Tuning a nanobody against an Ilumatobacter anti-anti-sigma factor

The site considered here, on an anti-anti-sigma factor from Ilumatobacter, poses a problem of mixed chemistry. Acidic and basic side chains lie close together, beside a largely nonpolar stretch and loops with exposed backbone. A binder must cover the nonpolar surface while replacing the hydrogen bonds that nearby polar groups would otherwise make with water.

The target sequence: MSPLGRIRERGDGTTVVDLDGDADLGALPTLHQLLTRAVDRATNVVLVDLDGLTVLDDAALGLVIGAAAAARRRGVELRLVCTEPRRRERLADTRLDQIVPVDDRTTH

The starting nanobody, 114 residues long: QVQLVESGGGLVQAEGSLRLSCLVSGDTSNVFALGWYRQAPGKQREFVARIWNGGETNYADSVRGRFTISKDNSKKTLYLQMGSLQPEDTAVYYCRLSKNRDYWGQGTQVTVSS

In silico complex, binder last:
Amino acid sequence: MSPLGRIRERGDGTTVVDLDGDADLGALPTLHQLLTRAVDRATNVVLVDLDGLTVLDDAALGLVIGAAAAARRRGVELRLVCTEPRRRERLADTRLDQIVPVDDRTTH
Amino acid sequence: QVQLVESGGGLVQAEGSLRLSCLVSGDTSNVFALGWYRQAPGKQREFVARIWNGGETNYADSVRGRFTISKDNSKKTLYLQMGSLQPEDTAVYYCRLSKNRDYWGQGTQVTVSS
């Protein structure tokens, strides 16, 4: 089973999830586990970097929204990183970017 | 596009109180949260308090019960009411605005003497 992504710490209370490959129906349990672990580890911010994904299904987006809600209940802010213009347009069309902040590059 | 200016810092004796203000100017559409962070000499910047766009608040354990975050939308001002101050609260306090990116103020010094 190929890993869907990795979790790393930035040292300023930010936990980064670097996603890679296909976030499709078959990957949903793995994605859920990664997001849950990242939210549990974070003390301030979770950055979920979408730029490594080739496929991002609507069901996977649903998991991201759920993770953002779970993070908020813990006082943690979940943010997305997405630099690809078509994907950014899709996030805007679905209004996800009104629910979860979407950065156009990894923060500094 | 967004500017944050903190004020209200200063020297205060232990057990004293201080209120910090953060004036927000520029485009405040689609703000997700506002918050306060602090950085003591030789330490990493740490979270202090956050208020979400819906009014819900979160506090670091070290300040819970002593500090209160609030905002006044008509004045575009975020506040941090700090009570029961201890020398360990000495730091530069920064205002943060969460939007399509993070915006930070330049900070205001708070010094708590014993």

All structures and effects on binding described here were predicted by computation, and none was measured. Numbering runs sequentially along each chain and follows no antibody convention. Each variant was made from the best design so far, called the reference, and compared with it. Every change was to the binder.

1. The first variant, E56D, shortened a CDR2 glutamate that formed a salt bridge with the target's Arg72. The change was computed to be unfavorable, and the starting design remained the reference. No reliable binding arrangement emerged. Aspartate keeps the charge but is one methylene shorter, so it may have lacked the reach for that pairing.

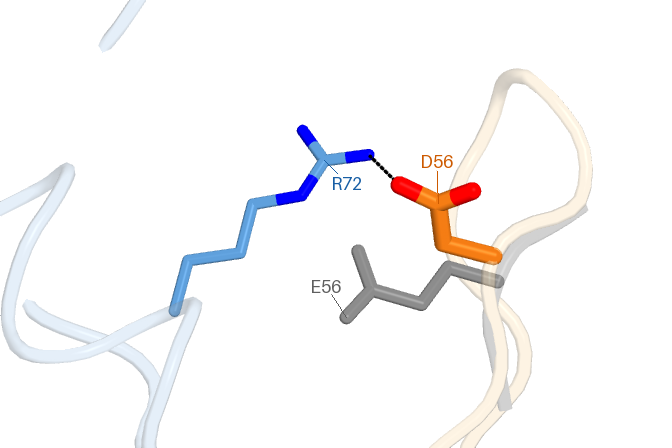
E56D near the target's Arg72, with the old side chain gray, the new one orange and target residues blue, as in all the close-ups. Here and below, any dashes link polar atoms that lie close in one sampled model; the discussion ignores those that don't recur across predictions.

2. N53I put a branched hydrocarbon in place of a CDR2 asparagine that only grazed the target's Arg72. The predicted effect was strongly negative, and the change was dropped. The variant could not be placed with confidence, and so faint an original contact does not explain the loss. The asparagine may have supported the shape of its own loop.

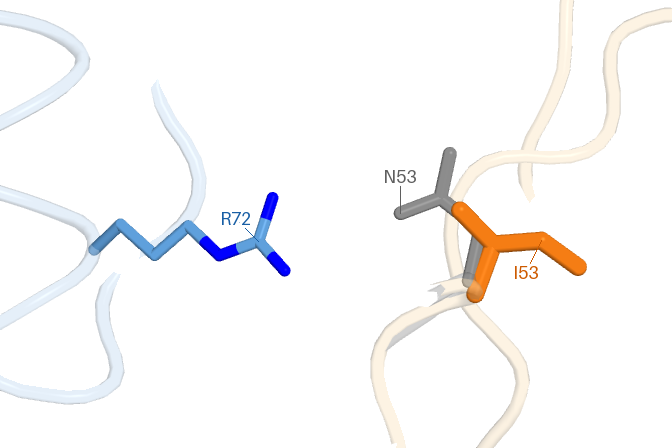
N53I beside the target's Arg72, with the variant laid onto the reference pose.

3. Arg50 of the binder's CDR2 hydrogen-bonded to the target's Asn44 and to the backbone of Gly75. Replacing it with tyrosine, R50Y, was computed to be highly unfavorable, so arginine stayed. The modelled complex was too uncertain to interpret. A rigid ring with one hydroxyl probably could not bridge the partners reached by a flexible arginine with several donor groups.

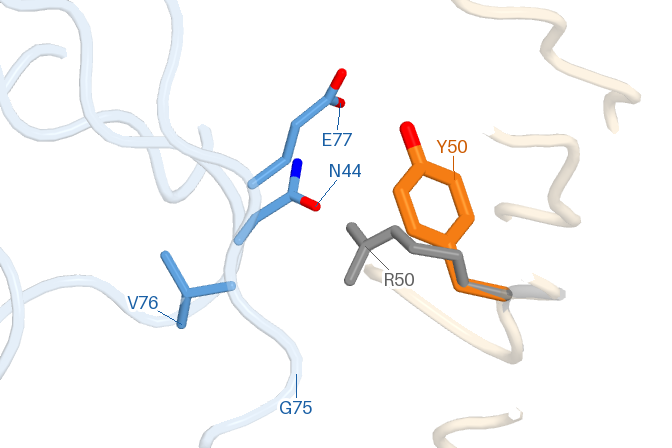
R50Y with the target's Asn44, Gly75, Val76 and Glu77, the variant overlaid on the reference pose.

4. In CDR3, D102E lengthened an aspartate that made a salt bridge with the target's Arg79. The predicted effect was positive, and this variant became the reference. Glu102 rested against Arg79 without the salt bridge, and its charge came near the like charge of the target's Glu77. These contacts do not account for the gain, since electrostatics alone would suggest a loss.

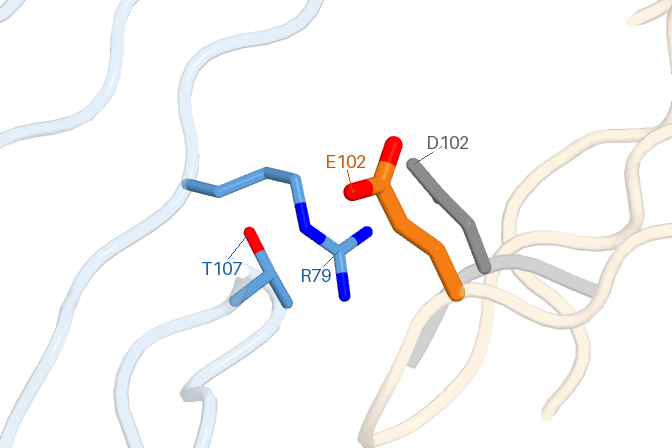
D102E with the target's Arg79 and Thr107.

5. The binder's Phe32, in CDR1, lay against the target's Gln98, Ile99, Val100 and Pro101. F32I exchanged its ring for a smaller side chain that branches next to the backbone. This was computed to be very unfavorable and was not kept. No dependable pose was found. Isoleucine is hydrophobic too, but it probably could not cover the patch as a flat ring did.

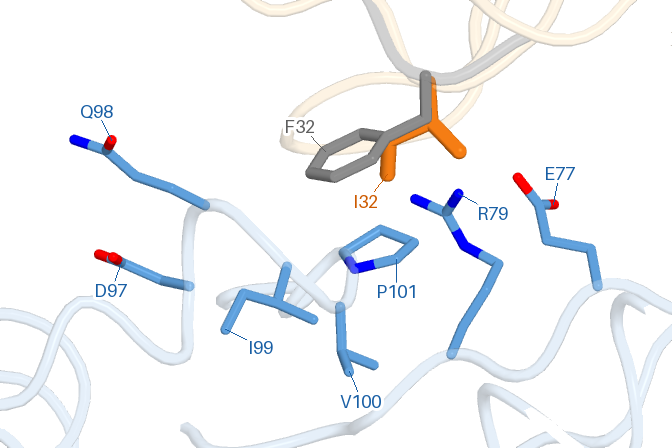
F32I facing the target's Asp97 to Pro101, Glu77 and Arg79, with the variant laid onto the reference pose.

6. F32L replaced the same ring, which spanned the target's Gln98 to Pro101, with leucine. The predicted effect was sharply negative, leaving the reference as it was. The binder's placement was again uncertain. Moving the branch farther from the backbone had not helped, which suggested that isoleucine's branch point was not the whole problem.

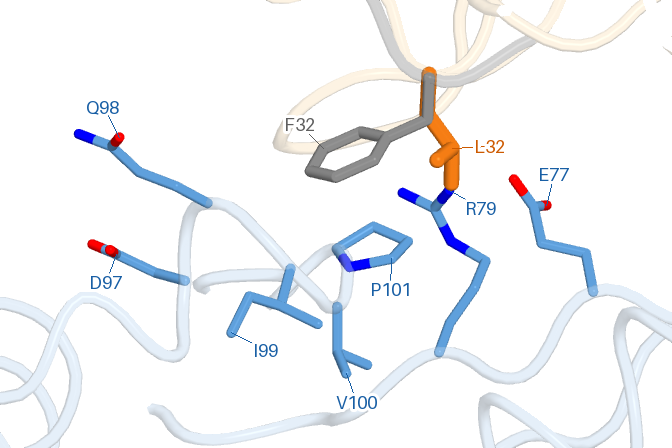
F32L, overlaid on the reference pose, with the target's Glu77, Arg79 and Asp97 to Pro101.

7. With F32W, the phenyl ring on the target's Gln98 to Pro101 gave way to a larger indole. The computed result was markedly unfavorable, and Phe32 was retained. There was no trustworthy complex to inspect. Aromatic character alone was evidently insufficient, perhaps because the fused rings were too broad for the space.

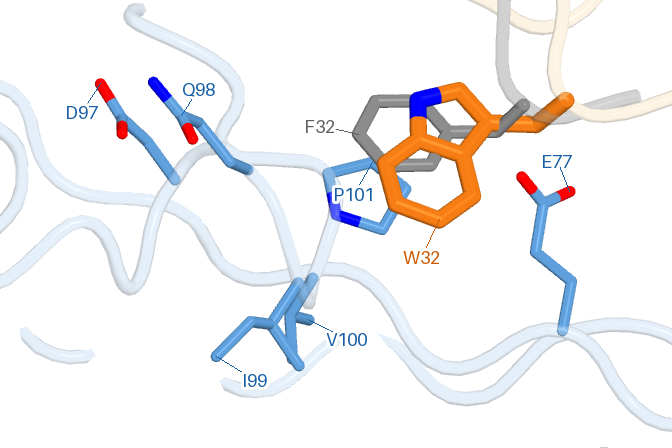
F32W with the target's Glu77 and Asp97 to Pro101.

8. Next door in CDR1, Ala33 made only marginal contact with the target's Glu77, and A33N gave it an amide. The change was computed to be favorable and joined D102E in the reference. Asn33 hydrogen-bonded to Glu77, plausibly giving the carboxylate a partner that a methyl group could not provide. The binder's Arg101 also no longer sat close to the like-charged Arg105 of the target, which may have contributed.

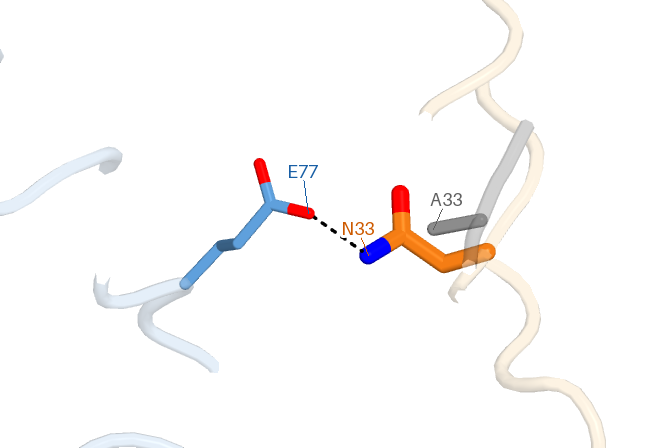
A33N beside the target's Glu77.

9. The hydroxyl of Ser98, in the binder's CDR3, hydrogen-bonded to the target's Glu77 and Arg79. S98V substituted a small nonpolar group. Its predicted effect was strongly negative, and it was discarded. Val98 leaned on the target's Pro101, while the serine's bonds vanished along with the backbone hydrogen bond from the binder's Lys99 to Arg79. The binder's Arg50 gained a salt bridge with Glu77, but this apparently did not repay the broken polar network.

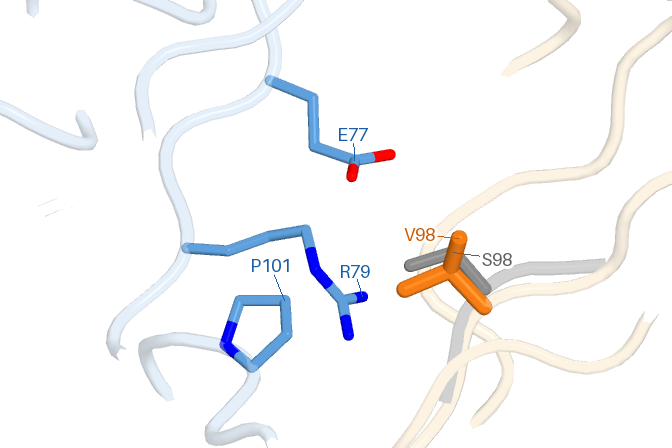
S98V with the target's Glu77, Arg79 and Pro101.

10. W52T removed a large CDR2 ring system that lay across the target's Arg72, Val76 and Glu77. This was computed to be highly unfavorable, and the reference stood. The prediction gave no credible pose. Threonine probably offered too little surface to cover the valine and the hydrocarbon stems of the charged residues.

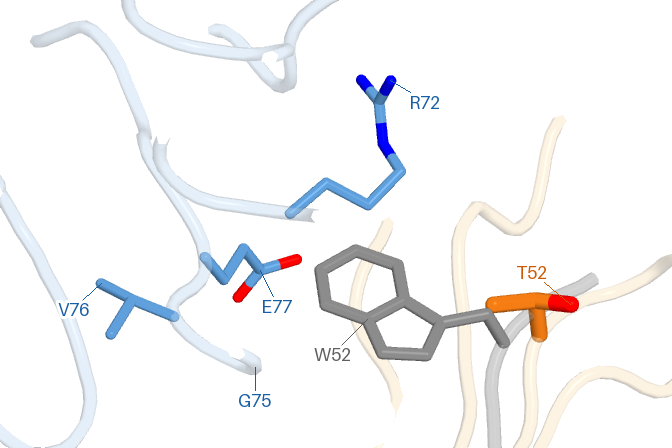
W52T with the target's Arg72, Gly75, Val76 and Glu77.

11. F32M placed a flexible methionine where the binder's phenylalanine met the target's Gln98 to Pro101. The predicted effect was negative by a wide margin, so it was not adopted. Met32 touched Gln98, Ile99 and Pro101 but missed Val100. Elsewhere, the binder's Tyr37 stopped packing against the target's Asn44, and its Lys99 lost the backbone bond to Arg79. A poorer fit here may have shifted the whole binder.

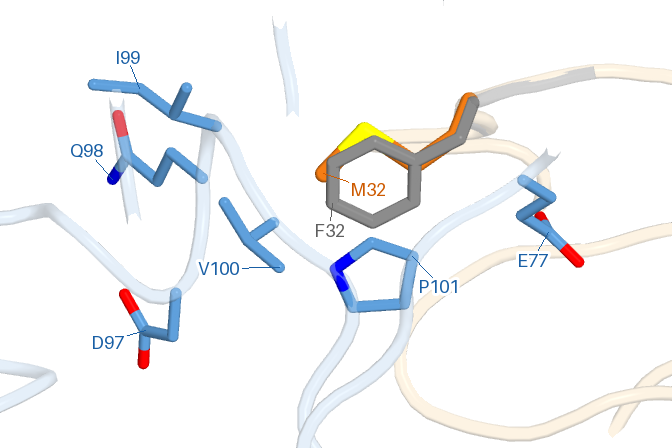
F32M with the target's Glu77 and Asp97 to Pro101.

12. Arg101 of the binder's CDR3 only brushed the target's Arg79, Asp103 and Thr107. R101N made it shorter and neutral. The computed effect was favorable, and the change was carried forward with D102E and A33N. The backbone of Asn101 hydrogen-bonded to the target's Arg79, Asp103 and the backbone of Val102, and the residue also bonded to both the backbone and side chain of Asp104. Its neighbor Asn100 gained bonds to the target backbone at Asp97 and Val102. The compact residue probably let CDR3 settle closely along this target loop.

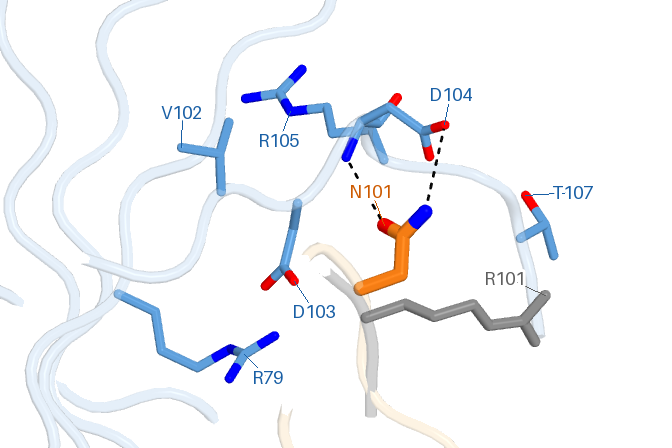
R101N with the target's Arg79, Val102, Asp103, Asp104, Arg105 and Thr107.

13. S98F put an aromatic ring in place of the binder hydroxyl that linked the target's Glu77 and Arg79. It was computed to be very unfavorable and was set aside. No convincing pose resulted. Like valine, phenylalanine could not replace the hydrogen bonds, and its bulk may have added crowding.

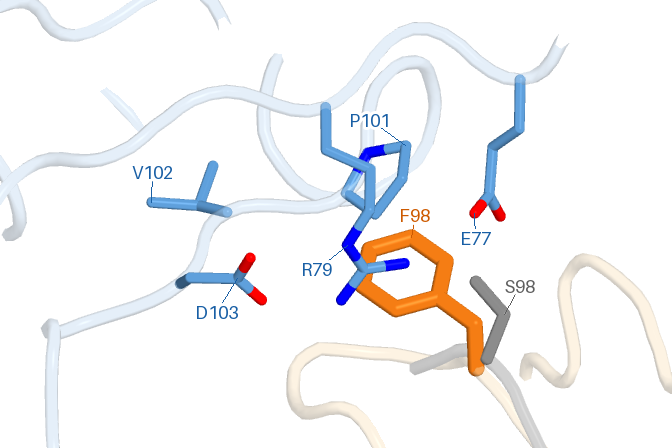
S98F laid onto the reference pose, with the target's Glu77, Arg79, Pro101, Val102 and Asp103.

14. S98L traded that same serine, with its bonds to the target's Glu77 and Arg79, for leucine. The predicted effect was heavily negative, and serine stayed. Leu98 pressed against the target's Glu77 and Pro101, and the binder's Arg50 again paired with Glu77. However, the binder lost the Lys99 backbone bond and the packing of its framework residues Tyr37 and Gln44 against the target's Asn44 and Gly11. Hydrocarbon of any size tested seemed ill suited to this charged spot.

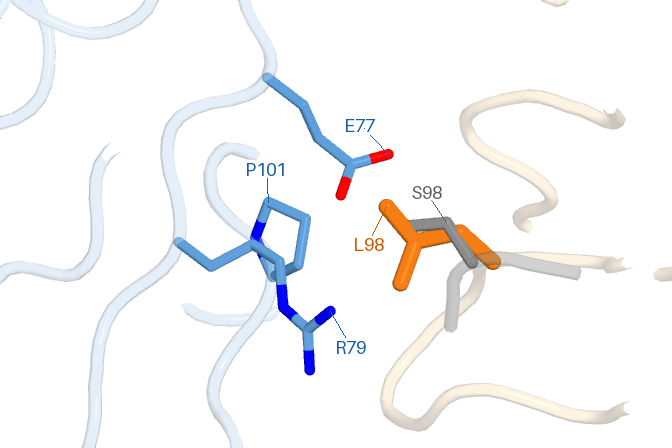
S98L with the target's Glu77, Arg79 and Pro101.

15. F32M was tested again, now in a reference containing R101N, where Phe32 still covered the target's Gln98 to Pro101. The change was computed to be unfavorable, though less severely than before, and was rejected. This time Met32 reached the whole stretch, including Val100. The added CDR3 bonds may have steadied the complex, but a flexible chain presumably still fitted less snugly than the ring.

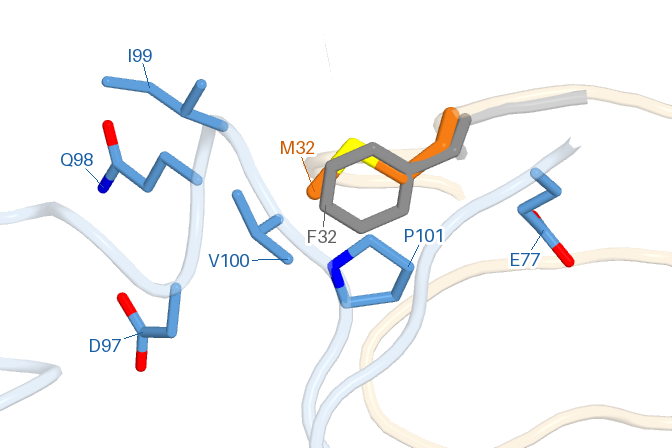
F32M in the design carrying R101N, with the target's Glu77 and Asp97 to Pro101.

16. E56S removed both length and charge from the binder's salt bridge partner for the target's Arg72. The predicted effect was strongly negative, and Glu56 was kept. The binder adopted a different pose, in which Ser56 lay against the target's Gly52 and hydrogen-bonded to its backbone and to Thr54. Together with E56D, this suggested that a long acidic side chain helped hold the original orientation.

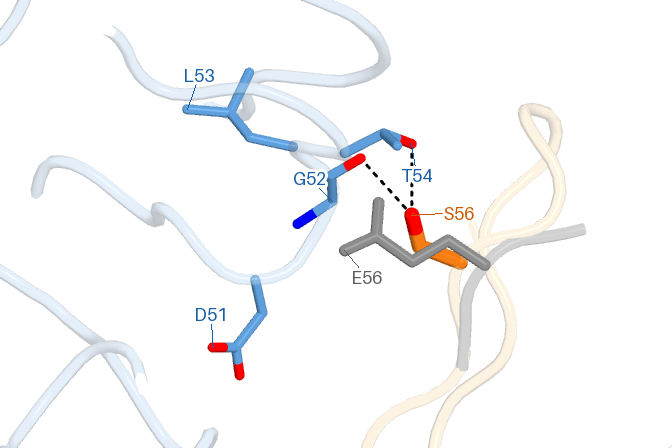
E56S with the target's Asp51, Gly52, Leu53 and Thr54, the reference laid onto the variant's pose.

17. F32Y added a hydroxyl to the binder ring resting on the target's Gln98 to Pro101. The change was computed to be unfavorable, and the reference was unchanged. Tyr32 preserved that packing and hydrogen-bonded to the backbone of the target's Asp97, while the binder's Trp52 gained contact with the target's Gly75. The contacts leave the loss unexplained, although taking the hydroxyl out of water may have cost more than its bond returned.

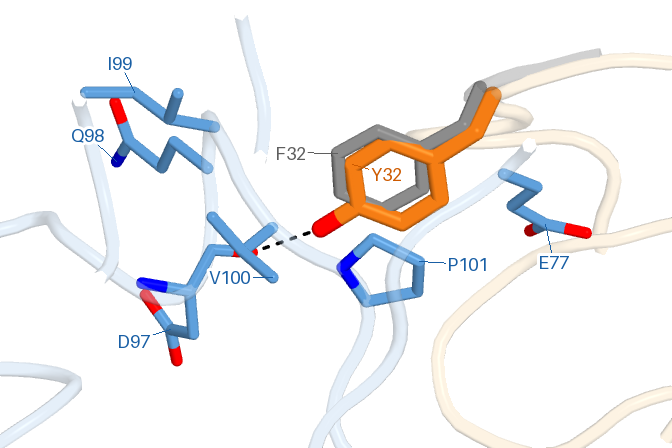
F32Y with the target's Glu77 and Asp97 to Pro101.

The best design overall was variant 12, combining A33N, R101N and D102E. It was predicted to be far better than the start, with a confidently modelled interface.

Its sequence: QVQLVESGGGLVQAEGSLRLSCLVSGDTSNVFNLGWYRQAPGKQREFVARIWNGGETNYADSVRGRFTISKDNSKKTLYLQMGSLQPEDTAVYYCRLSKNNEYWGQGTQVTVSS

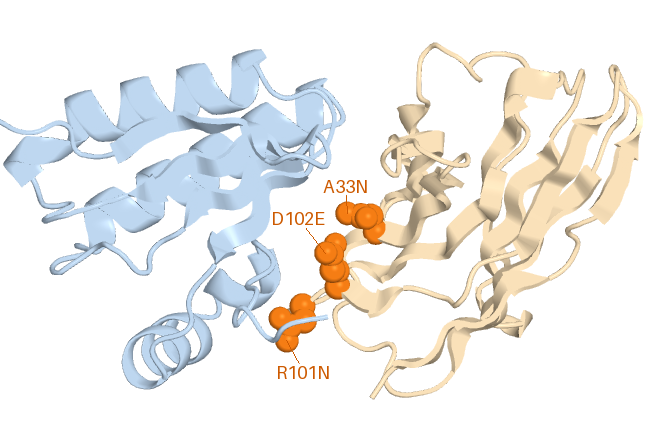
The final complex, with the target pale blue, the binder pale orange and the side chains that differ from the start as orange spheres.

Against this target, the predictions favor a binder with well-fitted rings on the nonpolar surfaces. Phenylalanine at position 32 suited the target's Gln98 to Pro101 better than any aliphatic or aromatic replacement tried, and Trp52 covered its Arg72, Val76 and Glu77. The modelled interface also relied on long charged side chains in CDR2, with Arg50 reaching the target's Asn44 and Gly75, and Glu56 its Arg72. The binder's Tyr37, Gln44 and Arg96 made further contacts but were never varied.

Around the target's Glu77, Arg79 and the loop from Val102 to Asp104, the predictions favor compact, neutral hydrogen-bonding residues: Asn33, Ser98 and Asn101 of the binder. They also prefer Asn53 to isoleucine and Glu102 to aspartate, for reasons the contacts do not reveal. They argue against nonpolar groups at position 98, shorter side chains at 56, tyrosine at 50 and a small residue at 52. As Tyr32 showed, an extra hydrogen bond does not by itself guarantee better predicted binding.